An antibody Fv against the GIY-YIG domain of UvrC

We began with an antibody Fv that sat across a helical patch and a neighbouring strand of its target, making most of its contacts through the heavy chain. The target was the GIY-YIG domain of UvrABC system protein C from Salinispora tropica.

Target sequence: ESPGVYRFRDGTGRVIYVGKARNLRNRLNSYFADPVNLHQRTRQMVFTAESVDWISVATEVEALQQEFTEIKQYDPRFNV

Starting design: VH: EVTLKESGPALVKPTQTLTLTCTFSGFEHSNSVFSIGWIRQPPGKALEWLANIFFLLIEIYNPSLKNRLTISKDTSKNQVVLTMTNMDPVDTATYYCARDTFTGRSVWGQGTMVTVSS VL: DIQMTQSPSSLSASVGDRVTITCLASEDINDLLAWYQQKPGKAPKLLIYAAYNLQSGVPSRFSGSGSGTDYTLTISSLQPEDFATYYCQQYFSYPFTFGGGTKVEIK

A model of the two together, with the target as the first chain:
């Protein structure tokens, strides 16, 4: 229910996607409730993942900044 | 070594509510993308998927049964509970719980037989 | 809902025979199809996931093929322990649905 950043990991623990959300619960739920409506690349990412973790931040601006940092840090396969 | 075990009554009378519990071990549900779900099989008939629950407590139901089903997770006990209201003799089946993945690598419990009769 | 039509509903075969079972989906399921083996009184056992991938511990005589709406399970040389009922399942969209099953009997 808060802004934040989340990471999908594959079976080896490698971060394969980093995303941000205004509402973490709603965003994460959207990946699982109806996967057929996801864009092909997003669906492939979800089907490769085995775990997800997240951090909550105070504002959407902080979420954007944290997302940028983590994309640079992890260079995830499914981020463009 | 993921394991799942179903428990609940073997006999239920028509109109009663069935409560089934799936106790699982060997994986963490709270931060995995896996779901835990229920499937049933009437004697001699095909399998029918009932419901899944995900780690953020998203509940997905078979639409044909959704008014009768509730799936929930007890986060303190590694348990998933299915309730099914207004049981009828046609609901007699073996009920399985399973851990599902989007890749299709599922793990099933041994199943529990539920008979609905007077 | 995606309907899964499985054929044949039963077959008889001899040890050593090549057996094929087909599964037809009412819509494209993008290879998100599993094959299960079930013996009497037992839970279904996963054989094949994602249409082609052999589950760990499953003998290499089992294979999956197909795409789109048409999928096939093949047993290249039937063994006595392969007497069972086989099911396909799509997991492309909710509700997940199963084929009606194919009972394989020893001739």

Every gain, loss or tie I describe was computed rather than measured, as was every structure. I'll mark the binder's heavy and light chains HC and LC, numbering each sequentially rather than by an antibody scheme.

In the first heavy-chain loop, HC Asn31 and HC Val33 made backbone hydrogen bonds to the target's strand, at Val52 and Glu50 respectively. The second loop gathered HC Phe54, Phe55 and Ile58 around target Phe32. From the third, HC Phe102 reached target Phe32, Pro35, Val46 and Phe47. LC Leu32 rested on target Phe47, and LC Phe92 on target Val36. A script chose the swaps, always applying them to the best design so far, which I'll call the current lead.

Trial 1 changed LC serine 93 to isoleucine and LC tyrosine 94 to tryptophan. In silico, affinity declined relative to the starting design. Both original residues, in the third light-chain loop, had only grazed the target, the serine at Val36 and the tyrosine at Phe32, Ala33 and Pro35. The bulkier pair yielded no reliable pose. Crowding was one possible cause, but neither swap could be blamed alone, and both were dropped.

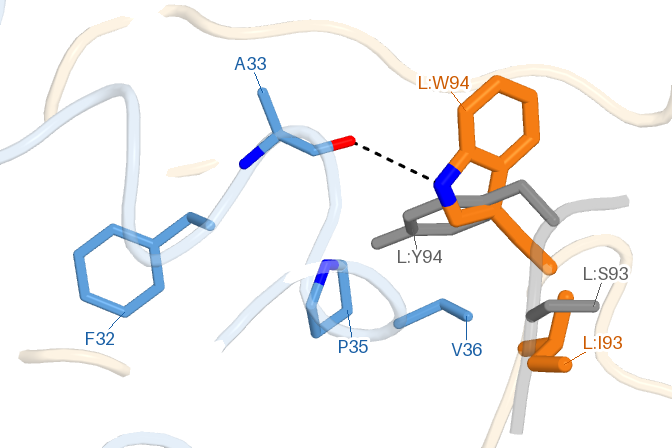
LC serine 93 to isoleucine and tyrosine 94 to tryptophan, with old side chains in gray, new ones in orange, and target Phe32, Ala33, Pro35 and Val36 in blue. Only one of the repeated predictions is pictured each time, with dashes for its possible hydrogen bonds; the text goes by what most predictions agree on, which may be fewer bonds.

Trial 2 changed HC phenylalanine 54 to tryptophan and HC isoleucine 60 to tyrosine, both in the second loop. Under these swaps, predicted affinity went up. The tryptophan lay against target Phe32, as the phenylalanine had. The tyrosine kept the isoleucine's contact with target Ala33 and added a hydrogen bond to the backbone of target Phe32, something a hydrocarbon side chain cannot do.

Elsewhere, LC Phe92 and LC Tyr94 gained hydrogen bonds to target Val36 and Asp34 respectively, while HC Val33 and HC Phe55 shed some packing. The broader ring, the new hydroxyl or these wider adjustments could each have helped. The pair went forward together in the current lead.

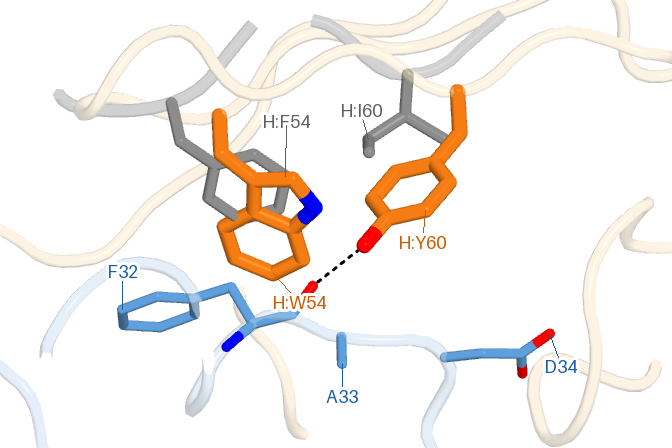
HC phenylalanine 54 to tryptophan and isoleucine 60 to tyrosine, beside target Phe32, Ala33 and Asp34.

Trial 3 changed HC leucine 57 to valine. Applied to the current lead, this swap was predicted to disfavor binding strongly. The leucine had no lasting contact with the target, yet the variant could not be placed with confidence, so contacts did not explain the result. Perhaps valine, which branches close to the backbone, altered a loop whose neighbouring residues did touch the target. The leucine stayed.

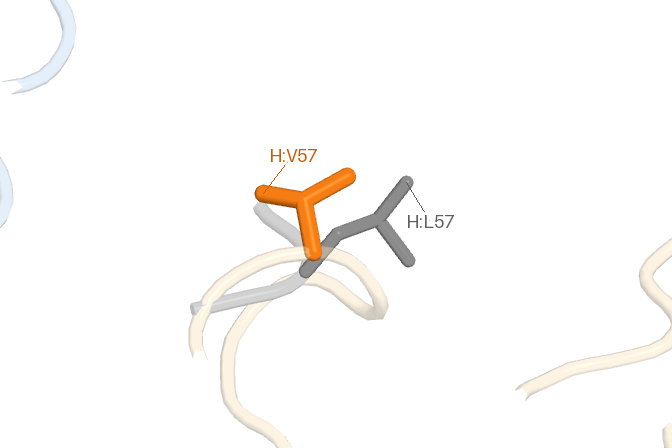
HC leucine 57 to valine, with the old binder laid onto the new pose and no target residue near enough to draw.

Trial 4 changed HC threonine 101 to arginine, in the third loop. In the model, this variant probably bound slightly better. The threonine had not engaged the target consistently, whereas the long, positively charged arginine lay along target Glu50 and formed a salt bridge with it. HC Tyr60 and LC Tyr94 lost some packing, which may have offset part of the benefit. The arginine joined the current lead.

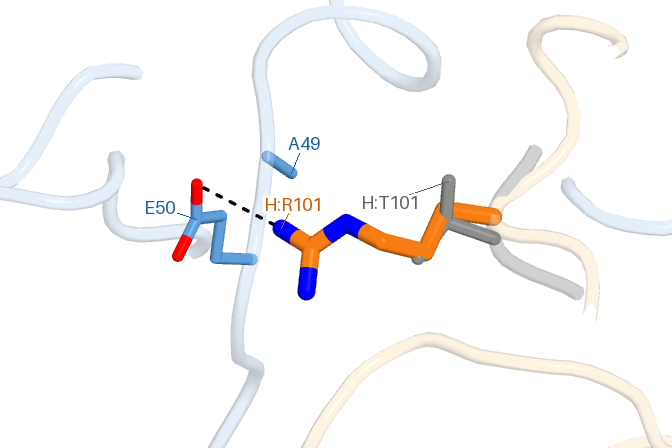
HC threonine 101 to arginine, with target Ala49 and Glu50.

Trial 5 changed HC asparagine 31 to isoleucine and HC arginine 101 to histidine. Computed affinity fell far below that of the current lead. The asparagine had touched target Val52 and paired with its backbone, and the arginine had held target Glu50. No dependable pose emerged for their replacements. Histidine is shorter and mostly uncharged, so it would poorly sustain the salt bridge, and isoleucine may have disturbed the backbone pairing. Their effects could not be separated, and neither was kept.

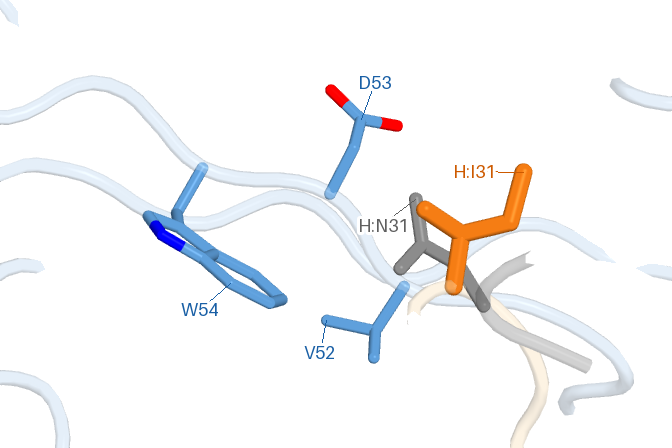
HC asparagine 31 to isoleucine, with target Val52, Asp53 and Trp54.

Trial 6 changed HC phenylalanine 55 to valine and LC tyrosine 94 to alanine. With these swaps, expected affinity went down sharply. The phenylalanine had covered target Phe32 and Val52, while the tyrosine had leaned on target Asp34 and made a backbone hydrogen bond there. Without the rings, the Fv found no convincing placement. Lost packing surface was a plausible cause, though either site might have dominated. Both rings were retained.

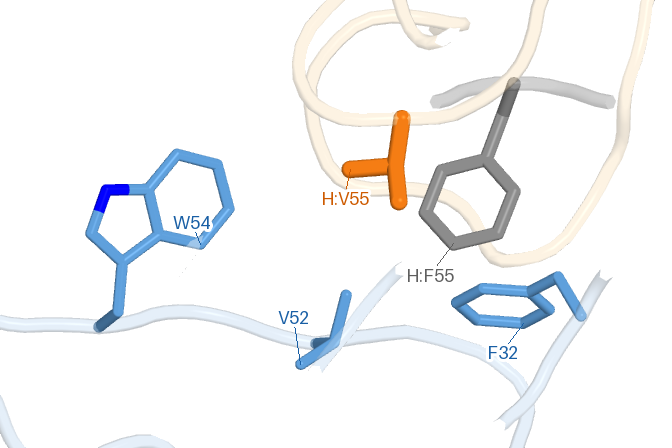
HC phenylalanine 55 to valine, with target Phe32, Val52 and Trp54.

Trial 7 changed HC tryptophan 54 to serine. Made in the current lead, the swap disfavored modelled binding. The small, polar serine gave up the tryptophan's contact with target Phe32, and HC Phe102 came away from target Pro35, Leu38 and Val46. New packing by HC Val33, Leu56 and Tyr60 apparently did not compensate. This suggested that a ring against target Phe32 was useful, and the tryptophan stayed.

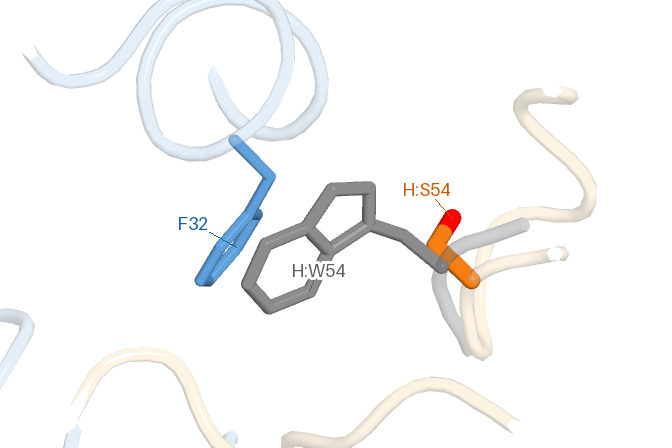
HC tryptophan 54 to serine, beside target Phe32.

Trial 8 changed HC tyrosine 60 to leucine. This variant was predicted to bind far worse. Leucine could not supply the tyrosine's hydrogen bond to the backbone of target Phe32, and the pose became uncertain. Remember, though, that the starting design had docked with isoleucine here, also without that bond. Side-chain shape or the surrounding swaps therefore probably mattered too. The current lead kept its tyrosine.

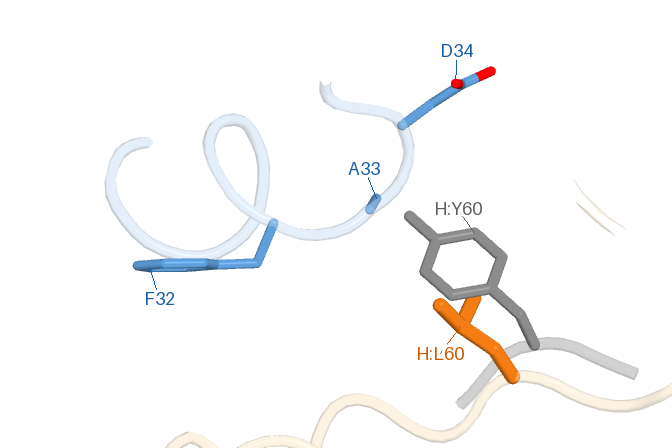
HC tyrosine 60 to leucine, with target Phe32, Ala33 and Asp34.

Trial 9 changed HC phenylalanine 102 to glycine. In silico, affinity improved over the current lead. The ring had been touching target Pro35, Leu38, Arg43, Val46 and Phe47, whereas glycine merely brushed Phe47. Elsewhere, LC Tyr94 regained its contact with target Pro35. Contacts alone hardly accounted for the gain. The ring may have been an awkward fit, or glycine's flexibility may have let the third loop settle more comfortably. The glycine was carried forward.

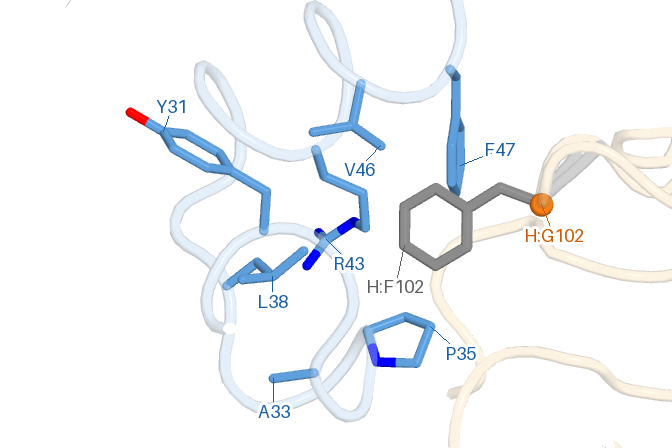
HC phenylalanine 102 to glycine, with target residues including Pro35, Leu38, Arg43, Val46 and Phe47.

Trial 10 changed HC serine 32 to arginine, in the first loop. By the computed estimate, the variant probably bound about equally well. Like the serine, the arginine only skimmed target Glu50 and Ser51, and it formed no salt bridge despite the nearby acid. HC Arg101 gained hydrogen bonds to the target's backbone, while HC Ile58 and LC Leu32 lost packing, so the changes may have cancelled. The serine remained.

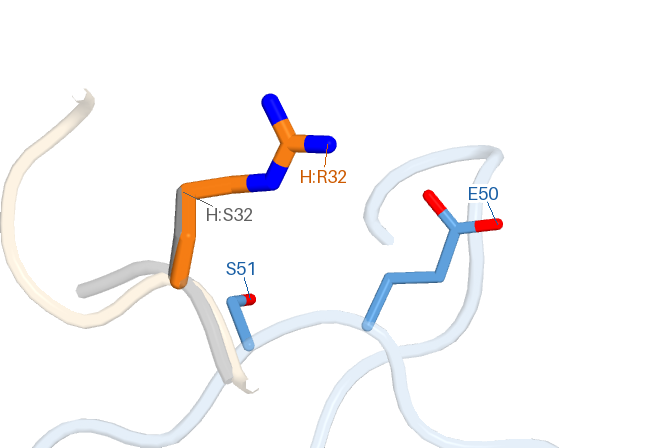
HC serine 32 to arginine, with target Glu50 and Ser51.

Trial 11 changed HC glycine 102 to methionine and LC phenylalanine 92 to tyrosine. Under this pair, predicted affinity went down. The methionine pressed against target Val46 and Phe47, restoring some of the contact that glycine lacked. The tyrosine preserved the packing and backbone bond at target Val36 but lost target Pro35. A penalty for bulk at HC 102 would agree with trial 9, although the light-chain swap could also have been responsible. Neither went forward.

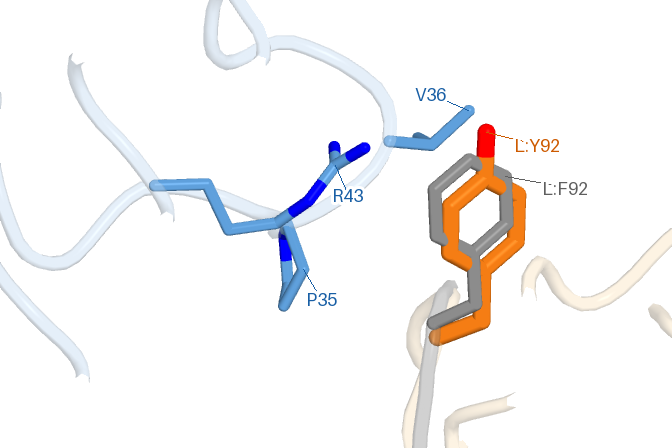
LC phenylalanine 92 to tyrosine, with target Pro35, Val36 and Arg43.

Trial 12 changed HC tryptophan 54 to isoleucine. Applied to the current lead, it heavily disfavored binding in the model. Where the tryptophan had rested on target Phe32, there was now no trustworthy pose to inspect. Phenylalanine and tryptophan had both made that contact, and serine and isoleucine had both fared worse than tryptophan. My inference was that this site preferred a flat aromatic face, and that hydrophobicity alone was not enough. The swap was discarded.

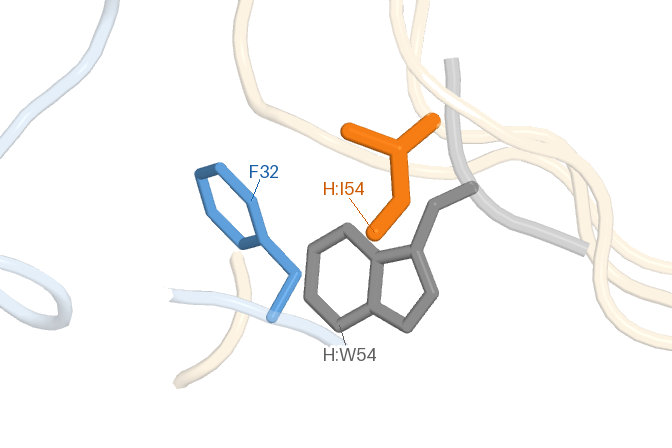
HC tryptophan 54 to isoleucine, beside target Phe32.

Trial 13 changed HC glycine 104 to isoleucine and LC leucine 32 to glutamate. The prediction was that this variant bound much worse. The glycine had made no regular contact, and the isoleucine scarcely reached target Phe47. The glutamate, in the first light-chain loop, kept the leucine's contact with target Phe47 and added a salt bridge to target Arg43. However, HC Arg101 lost both its packing and its salt bridge with target Glu50. A branched residue in place of glycine may have reshaped the third heavy-chain loop. The current lead was unchanged.

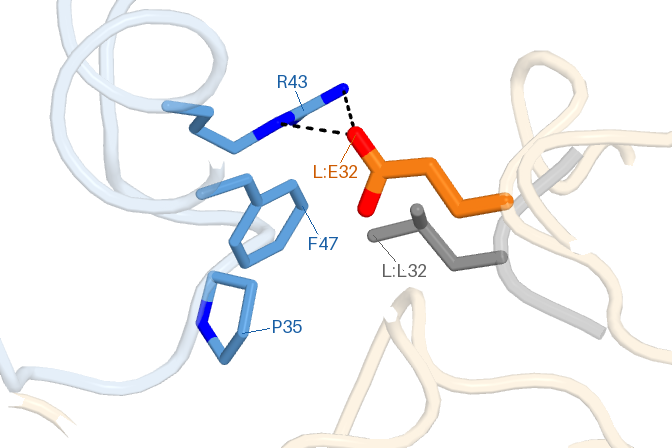
LC leucine 32 to glutamate, with target Pro35, Arg43 and Phe47.

Trial 14 changed LC leucine 32 to glutamate and LC serine 93 to histidine. Computed affinity improved slightly over the current lead, and both swaps were kept. The glutamate traded the leucine's contact with target Phe47 for a salt bridge to target Arg43. The histidine maintained the serine's contact with target Val36 and also lay against target Asp34, hydrogen bonding to it. Either polar pairing could have helped. Seeing the glutamate tolerated here also made HC Ile104 the likelier source of the loss in trial 13.

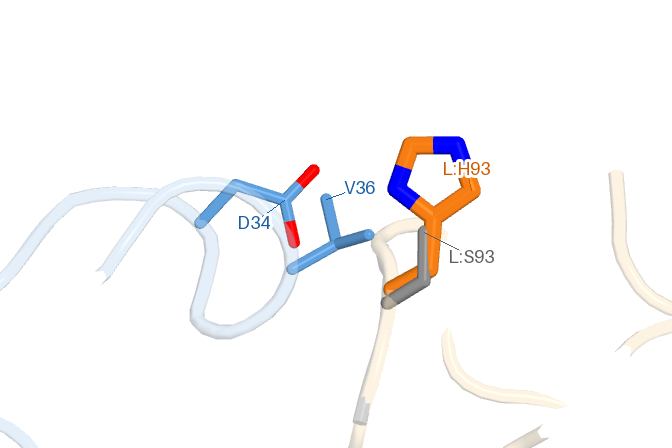
LC serine 93 to histidine, with target Asp34 and Val36.

That variant was the best design overall, differing from the start by HC Trp54, Tyr60, Arg101 and Gly102, and LC Glu32 and His93. It was predicted to bind far better than the starting design, with moderate confidence in its modelled interface.

Final design: VH: EVTLKESGPALVKPTQTLTLTCTFSGFEHSNSVFSIGWIRQPPGKALEWLANIWFLLIEYYNPSLKNRLTISKDTSKNQVVLTMTNMDPVDTATYYCARDRGTGRSVWGQGTMVTVSS VL: DIQMTQSPSSLSASVGDRVTITCLASEDINDELAWYQQKPGKAPKLLIYAAYNLQSGVPSRFSGSGSGTDYTLTISSLQPEDFATYYCQQYFHYPFTFGGGTKVEIK

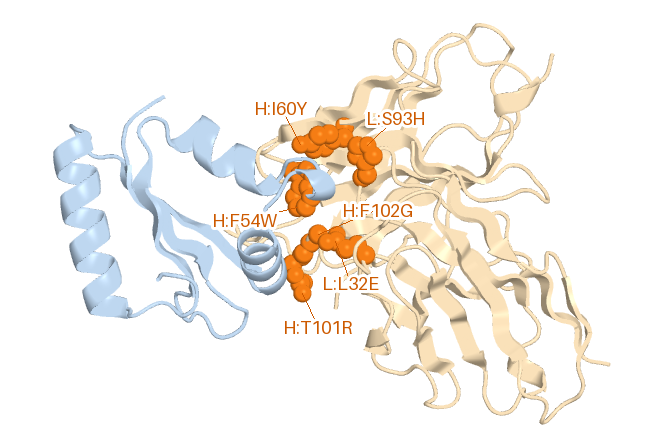
The whole final complex, with the target in pale blue, the binder in pale orange, and side chains that differ from the start as orange spheres.

So what did this target want from a binder? The predictions favored a hydrophobic cluster around target Phe32, with aromatic rings at HC 54 and probably HC 55, support from HC Val33 and Leu56, and a tyrosine at HC 60 reaching the target's backbone. On either side, backbone hydrogen bonds tied HC 31 and 33 to the target's strand and LC 92 to target Val36. Smaller gains came with complementary polar residues: arginine at HC 101 for target Glu50 and, as a pair, glutamate at LC 32 for target Arg43 and histidine at LC 93 for target Asp34.

The predictions argued against serine or isoleucine at HC 54, leucine at HC 60 and valine at HC 57. They favored glycine over a bulky residue at HC 102 and, less certainly, at HC 104, and they disfavored enlarging LC 93 and 94 together with hydrophobic side chains. In these models, a residue with no lasting contact could still matter greatly, and one with extensive contacts could be worth removing.